# A nanobody against a PqqD family protein

The target is a PqqD family protein from Micromonosporaceae.

Target sequence: MTGAAEPVYRVAPAGTAWRRAGDEIVVLDTTSSVYFGLDRSGALLWTRLVDGATSTELVAALTADTPVPAERAVADVRRFLDALLHHGLIQST

Starting nanobody, numbered sequentially along the chain: QVQLQESGGGLVQAGGSLRLSCKASGIILSEYLNTWYRQAPGKERELVALIAPFIRPSTVDSVKGRFTISRDNVQNTVYLEMNNLKPEDTAVYYCNAVVSSRGENYWGQGTQVTVSS

Modelled complex:
Amino acid sequence: MTGAAEPVYRVAPAGTAWRRAGDEIVVLDTTSSVYFGLDRSGALLWTRLVDGATSTELVAALTADTPVPAERAVADVRRFLDALLHHGLIQST
Amino acid sequence: QVQLQESGGGLVQAGGSLRLSCKASGIILSEYLNTWYRQAPGKERELVALIAPFIRPSTVDSVKGRFTISRDNVQNTVYLEMNNLKPEDTAVYYCNAVVSSRGENYWGQGTQVTVSS
């Protein structure tokens, strides 16, 4: 694979509302009226996505907070980003 | 060959309960975004419930507190437990498994749920 820059993911500026609820976050997709409850780890990653983050940065943030095997952290972050992308809650550049 | 097979639909009285199952072959469901959708006649397909890492199992407002999504990784099966069913829940229910980064998007054939008043 040639050395293309890693995508930066960011919360979608339109169609997404969110608020903190304790150490969790509730996200609303205003176009579908589906809400998403992000647990503690999801909230941690979402906070980074507000400012923009790469998958590598998100994995680093997760493993710094929660002691999990690196391969599991990579897989879970990928699945999390995929879900957020599928529902239009984040975008990449 | 990837196959998602829904079952558990049928006719039920209002206030009743059903549990839908979606058994997968050819993929491991825990590696996919797992979602239940439904489509009533003349309406657009709508998301009902989903499972993903770091996201609490979620349902839409219209079924909040009545429907629960879960997954059994040993049986490679996703469930939708539906309680206190109402006539407006009448629809064909579909399970869906997605990995968008790989362009994978699989659907079952659907199972009919009919709630009589």

All structures and changes in binding described here come from computation, not experiment.

## Along the target's helix and strand

The first mutant changes the binder's S to D at position 30, L to F at 50, V to R at 98 and S to H at 101. The original residues respectively graze target R79, rest against F36 and H87, touch H86, and hydrogen-bond to D82. Predicted affinity hardly moves, so the parent sequence stays. Positions 50 and 98 keep their partners, D30's backbone bonds to target R79, and H101 trades D82 for R78, changes that may cancel.

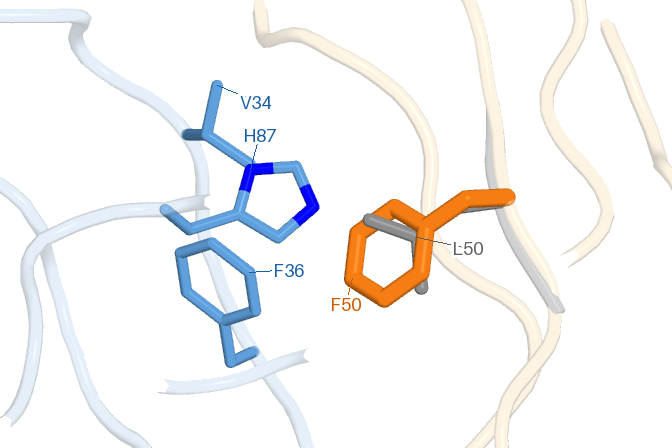
L to F at position 50 beside target V34, F36 and H87, with the old side chain gray, the new one orange and the target blue. These views use one predicted model apiece and draw its polar contacts as dashes; the description keeps to bonds found in a majority of the models.

Next come R to K at position 56 and P to N at 57, in CDR2. The arginine forms a salt bridge with target E24 and a backbone bond with G37; the proline has no steady partner. Predicted affinity rises, and this becomes the parent sequence. K56 keeps both interactions, while binder N57, S58 and T59 gain hydrogen bonds to the target backbone at G37 and Y35. Removing proline frees a backbone NH and probably helps CDR2 pair with this strand.

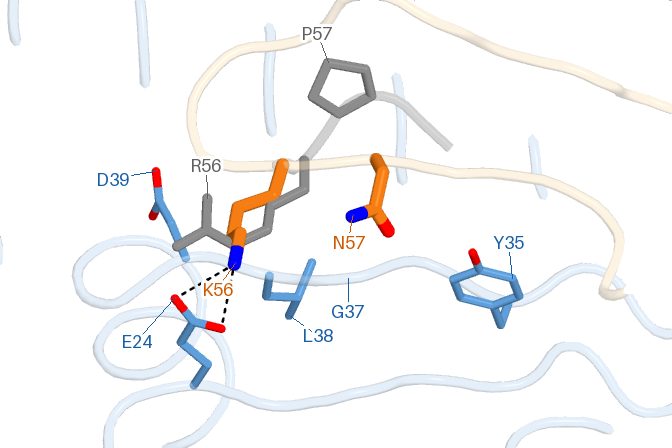
R to K at position 56 and P to N at 57, with target E24, Y35, G37 and D39.

Another mutant combines L to I at position 50, I to D at 55, V to I at 98 and S to D at 101. These residues respectively meet target F36 and H87, F80, H86 and, faintly, D82. The predicted loss is large, and no reliable complex emerges. Burying an aspartate against target F80 is a plausible cause.

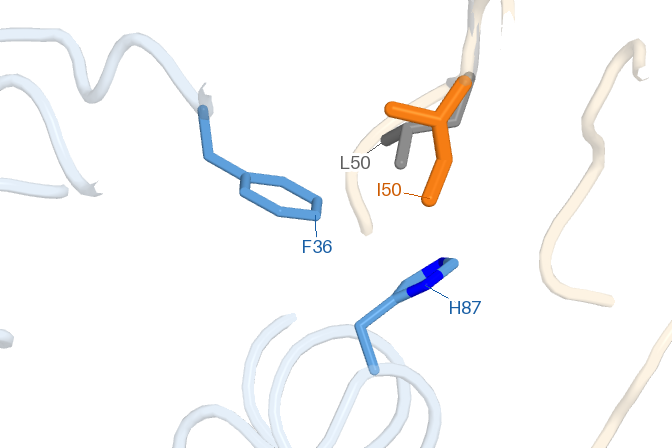
L to I at position 50, laid onto the parent's pose, with target F36 and H87.

## The pocket and its rim

Binder F54 occupies a pocket lined by target S41, G42, L45, L62, D76, V77 and F80, and its backbone bonds to D39. F to W at position 54 comes with P to G at 53, which touches target D76 and R79, and T to S at 59, which pairs with Y35. The predicted effect is strongly negative. The placement is too uncertain to read, but tryptophan may overfill the pocket and glycine may loosen the loop.

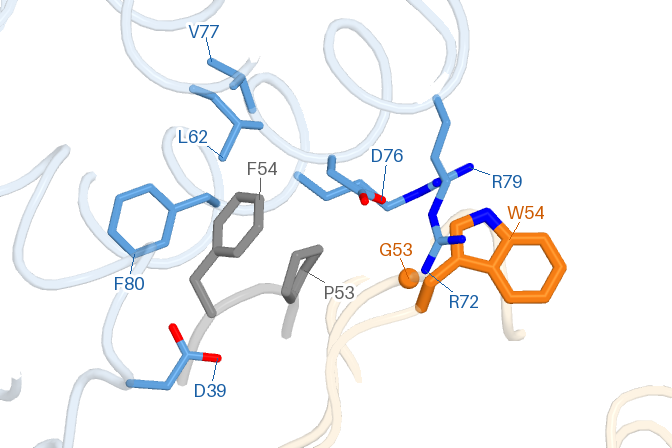
F to W at position 54 and P to G at 53, laid onto the parent's pose, with target D39, L62, D76, R79 and F80.

I to Y at position 55 and K to Q at 56 alter the contact with target F80 and the bridge to E24. The pair is predicted to impair binding severely, leaving no trustworthy arrangement. Glutamine cannot form a salt bridge, and tyrosine may fit poorly on this nonpolar patch.

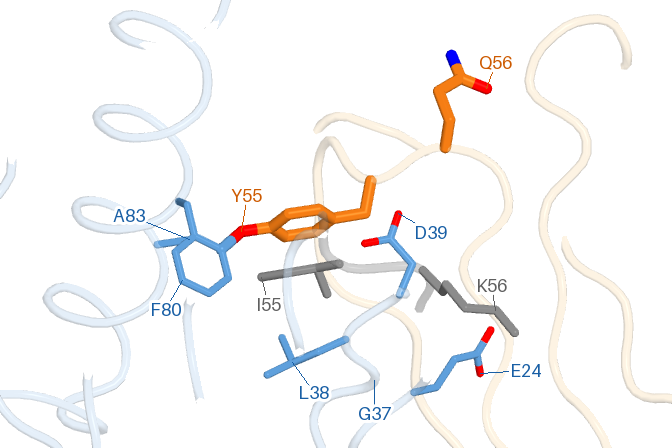
I to Y at position 55 and K to Q at 56, with target E24, L38 and F80.

## The helix's polar face

The next replacements are L to Q at position 33 in CDR1, and V to I at 98 and V to D at 99 in CDR3. L33 lies against target A83 and H86, V98 meets H86, and V99 brushes D82. There is a large predicted gain, and the mutant becomes the parent sequence. Q33 hydrogen-bonds to target H87, D99 bridges to R78 despite nearby D82, and I98 only grazes H86. Binder E31 also engages target R79, while the strand's bonds rearrange. Polar partners probably suit this face, though no replacement can take sole credit.

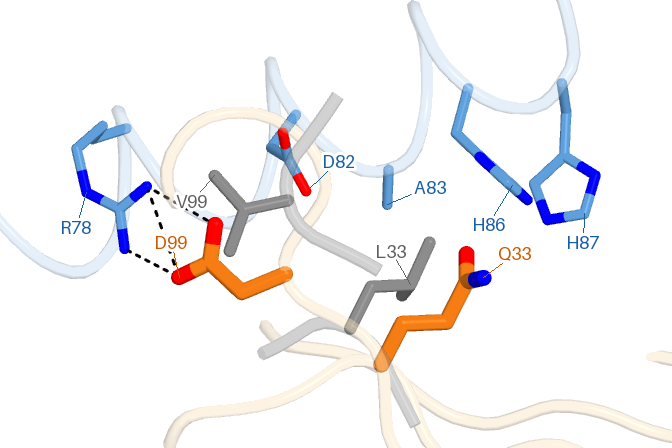
L to Q at position 33 and V to D at 99, with target R78, D82, H86 and H87.

T to L at position 59 is then paired with S to T at 101. T59 bonds to target Y35, backbone to backbone, and S101 to R78 and D82. Predicted affinity falls sharply. The Y35 and D82 bonds survive, but T101 misses R78 and binder Q33 fits less closely against target H87. These small differences hardly explain the drop.

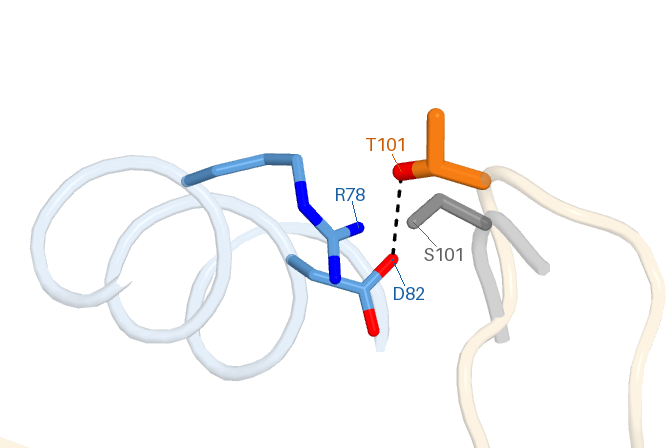
S to T at position 101, with target R78 and D82.

## The hydrophobic patch and strand edge

This mutant has E to Y at position 31, I to L at 55 and K to R at 56. The parent's residues respectively meet target R79, L38 and F80, and E24 and G37. The combination is predicted to be very damaging. L55 spreads onto target F36 and L84 and R56 keeps the bridge, but Y31 loses the backbone bond to R79. Removing an acid beside that arginine may contribute.

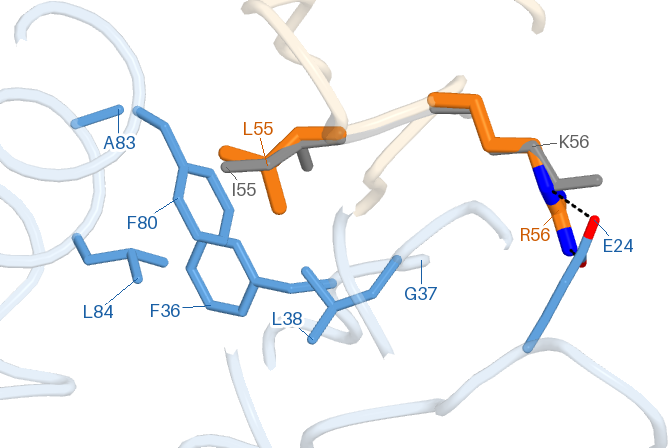
I to L at position 55 and K to R at 56, with target E24, F36, L38, F80 and L84.

Now come L to S at position 50, I to F at 55, T to W at 59 and R to E at 102. The old residues respectively touch target F36, L38 and F80, Y35, and R78. A heavy predicted loss follows. F55 covers more of the patch and W59 leans on target Y35, but S50 leaves F36 and E102 finds no partner. Binder S58, V60 and D61 lose strand contacts, suggesting that the added bulk disturbs the pairing.

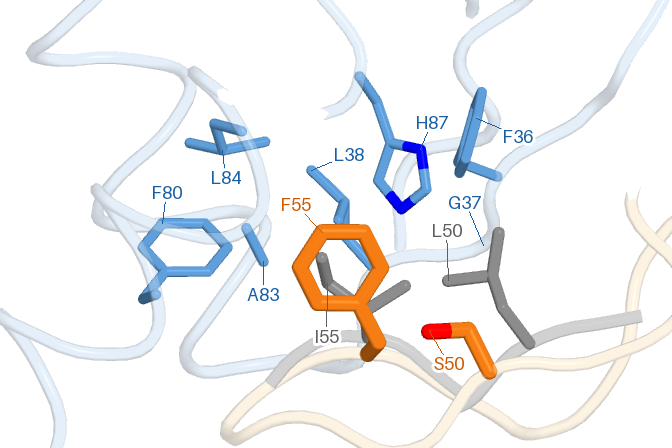
I to F at position 55 and L to S at 50, with target F36, L38, F80 and H87.

P to V at position 53 accompanies S to P at 58 and R to K at 102. P53 touches target R79, S58 touches F36 and bonds to G37, and R102 lies against R78. Predicted affinity drops steeply. V53 adds target D76 and F80, but the bond from 58 disappears and framework L47, D61 and K64 lose contacts with target V34, S33 and Y35. Proline's rigid backbone may distort the strand pairing.

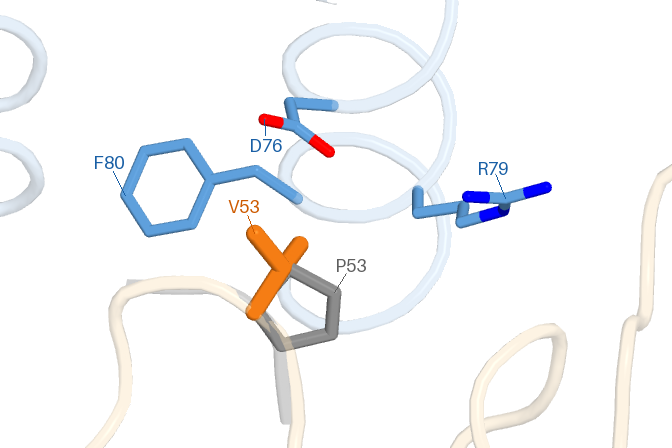
P to V at position 53, with target D76, R79 and F80.

## The CDR2 loop and its neighbours

The following mutant carries L to R at position 50, A to V at 52 and F to Y at 54. L50 rests on target F36, A52 grazes A83, and F54 fills the pocket. The predicted effect is markedly negative. Y54 stays inside and V52 presses on A83, but R50 has no steady partner. The binder shifts, and its E31 and Q33 lose their bonds to target R79 and H87. A charge at 50 or a buried hydroxyl at 54 could be responsible.

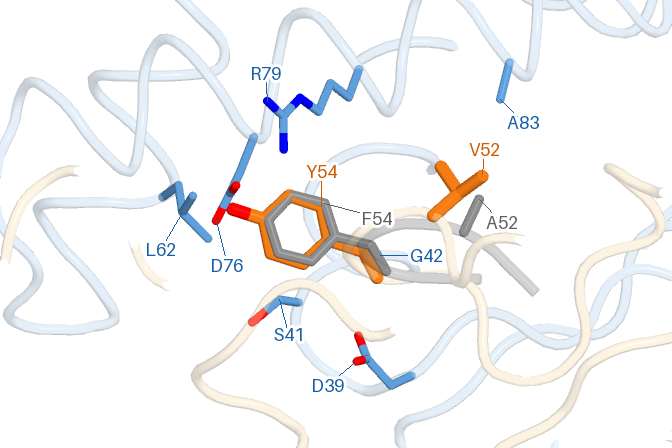
F to Y at position 54 and A to V at 52, with target D39, L62, D76 and A83.

F to R at position 54 and S to F at 58 change the pocket residue and the one beside target F36 and G37. This is predicted to impair binding greatly, and no dependable complex forms. Arginine probably suits the largely nonpolar pocket poorly, and phenylalanine may crowd the strand.

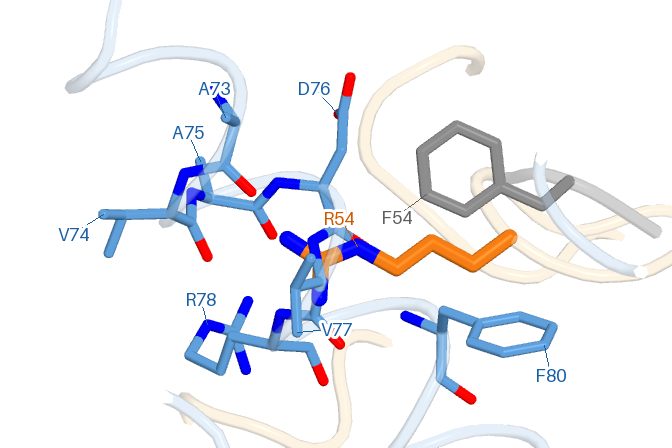
F to R at position 54, laid onto the parent's pose, with target D76, V77 and F80.

P to V at position 53 returns, with I to T at 28, S to G at 58 and T to I at 59. I28 has no steady partner, P53 touches target R79, S58 meets F36 and G37, and T59 pairs with Y35. The set is predicted to be advantageous and becomes the parent sequence. T28 remains free, V53 adds target D76, G58 skims Y35 and F36, and I59 keeps the backbone bond. Binder L50, F54 and I55 gain contacts with target H87, D39 and F36, so glycine may let the loop settle closer. Valine's earlier setback probably came from its companions.

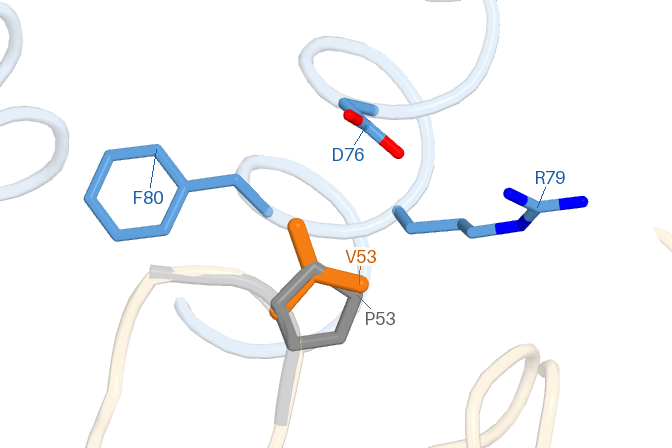
P to V at position 53, with target D76, R79 and F80.

K to M at position 56 and N to S at 57 affect the bridge to target E24 and backbone bonds to G37. Predicted affinity falls a long way. S57 keeps its bond, but M56 abandons both partners for the hydrophobic patch, where binder I55 loses target F36 and L38. An oily side chain here seems to pull the loop out of register.

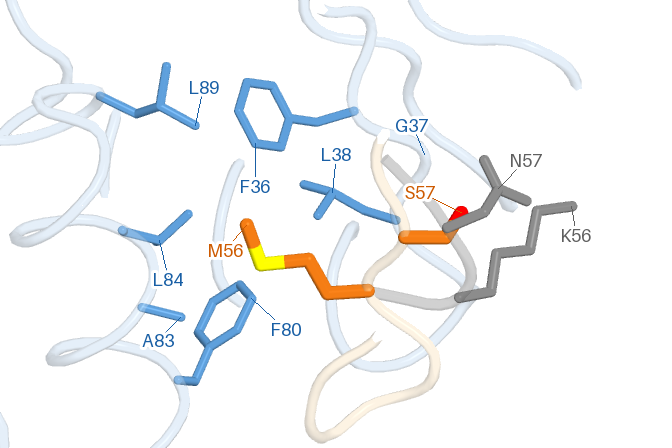
K to M at position 56 and N to S at 57, with target F36, G37, L38, F80 and L84.

E to D at position 31 and I to T at 59 involve the residues facing target R79 and Y35. The predicted effect is essentially neutral, and the parent sequence stays. Both backbone bonds persist, and D31 adds a salt bridge to R79 without evident benefit. Isoleucine and threonine, both β-branched, may serve equally at 59.

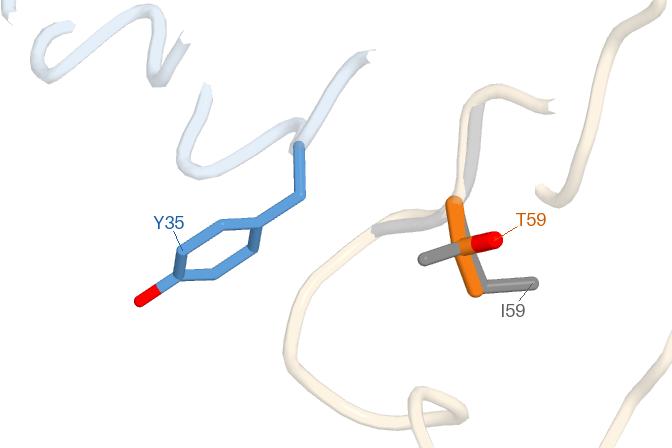
I to T at position 59, with target Y35.

F to M at position 54 changes the pocket residue, alongside D to E at 99, which bridges to target R78. The pair is predicted to be tolerated without gain, so the parent sequence is kept. M54 reaches nearly the same lining, probably because it is nonpolar and flexible. E99 retains the bridge, while binder S101 loses its bond to R78.

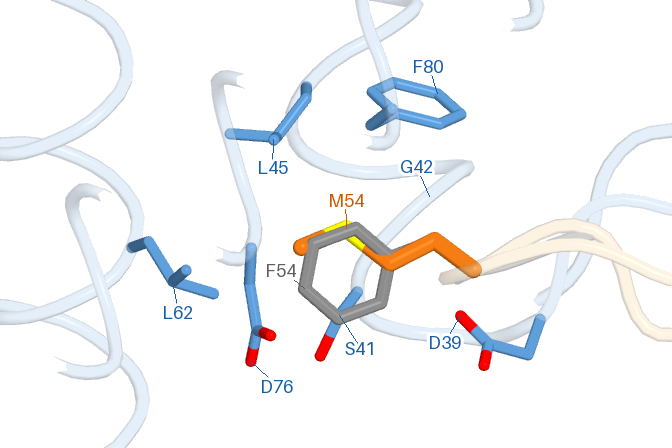
F to M at position 54, with target S41, G42, L45, L62, D76 and F80.

## What the target wants

The best design is the mutant that introduced T28, V53, G58 and I59. It retains Q33, K56, N57, I98 and D99, has a confidently modelled interface, and is predicted to bind far better than the starting nanobody.

Final sequence: QVQLQESGGGLVQAGGSLRLSCKASGITLSEYQNTWYRQAPGKERELVALIAVFIKNGIVDSVKGRFTISRDNVQNTVYLEMNNLKPEDTAVYYCNAIDSSRGENYWGQGTQVTVSS

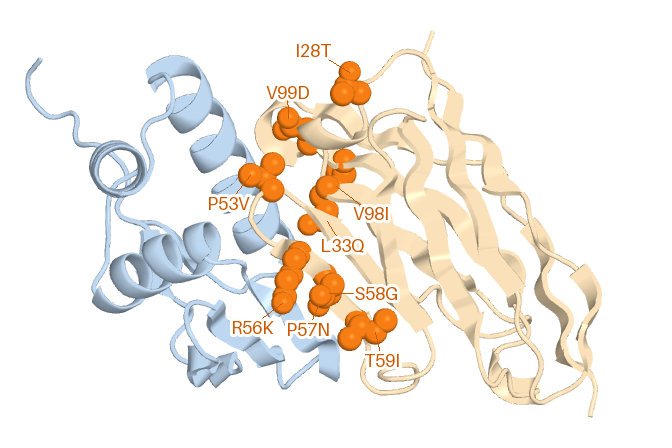
The final complex, with the target pale blue, the binder pale orange and side chains that differ from the start as orange spheres.

The predictions favor a CDR2 that fills the pocket and pairs with the target's S33–G37 strand. That means phenylalanine or methionine at binder position 54, isoleucine at 55 against target F36, L38 and F80, a hydrophobic residue at 50, and lysine at 56 for target E24. Along the strand they favor asparagine at 57, glycine or serine at 58, and isoleucine or threonine at 59. On the helix they favor polar partners: glutamine at 33 for target H87, and acids at 31 and 99 for R79 and R78.

They disfavor proline at 57 or 58, neutral residues at 56, larger or more polar residues at 54, and replacing I55, although all these lessons rest on combined replacements. Extra hydrophobic contact brings no predicted benefit when the strand pairing or salt bridge is lost with it.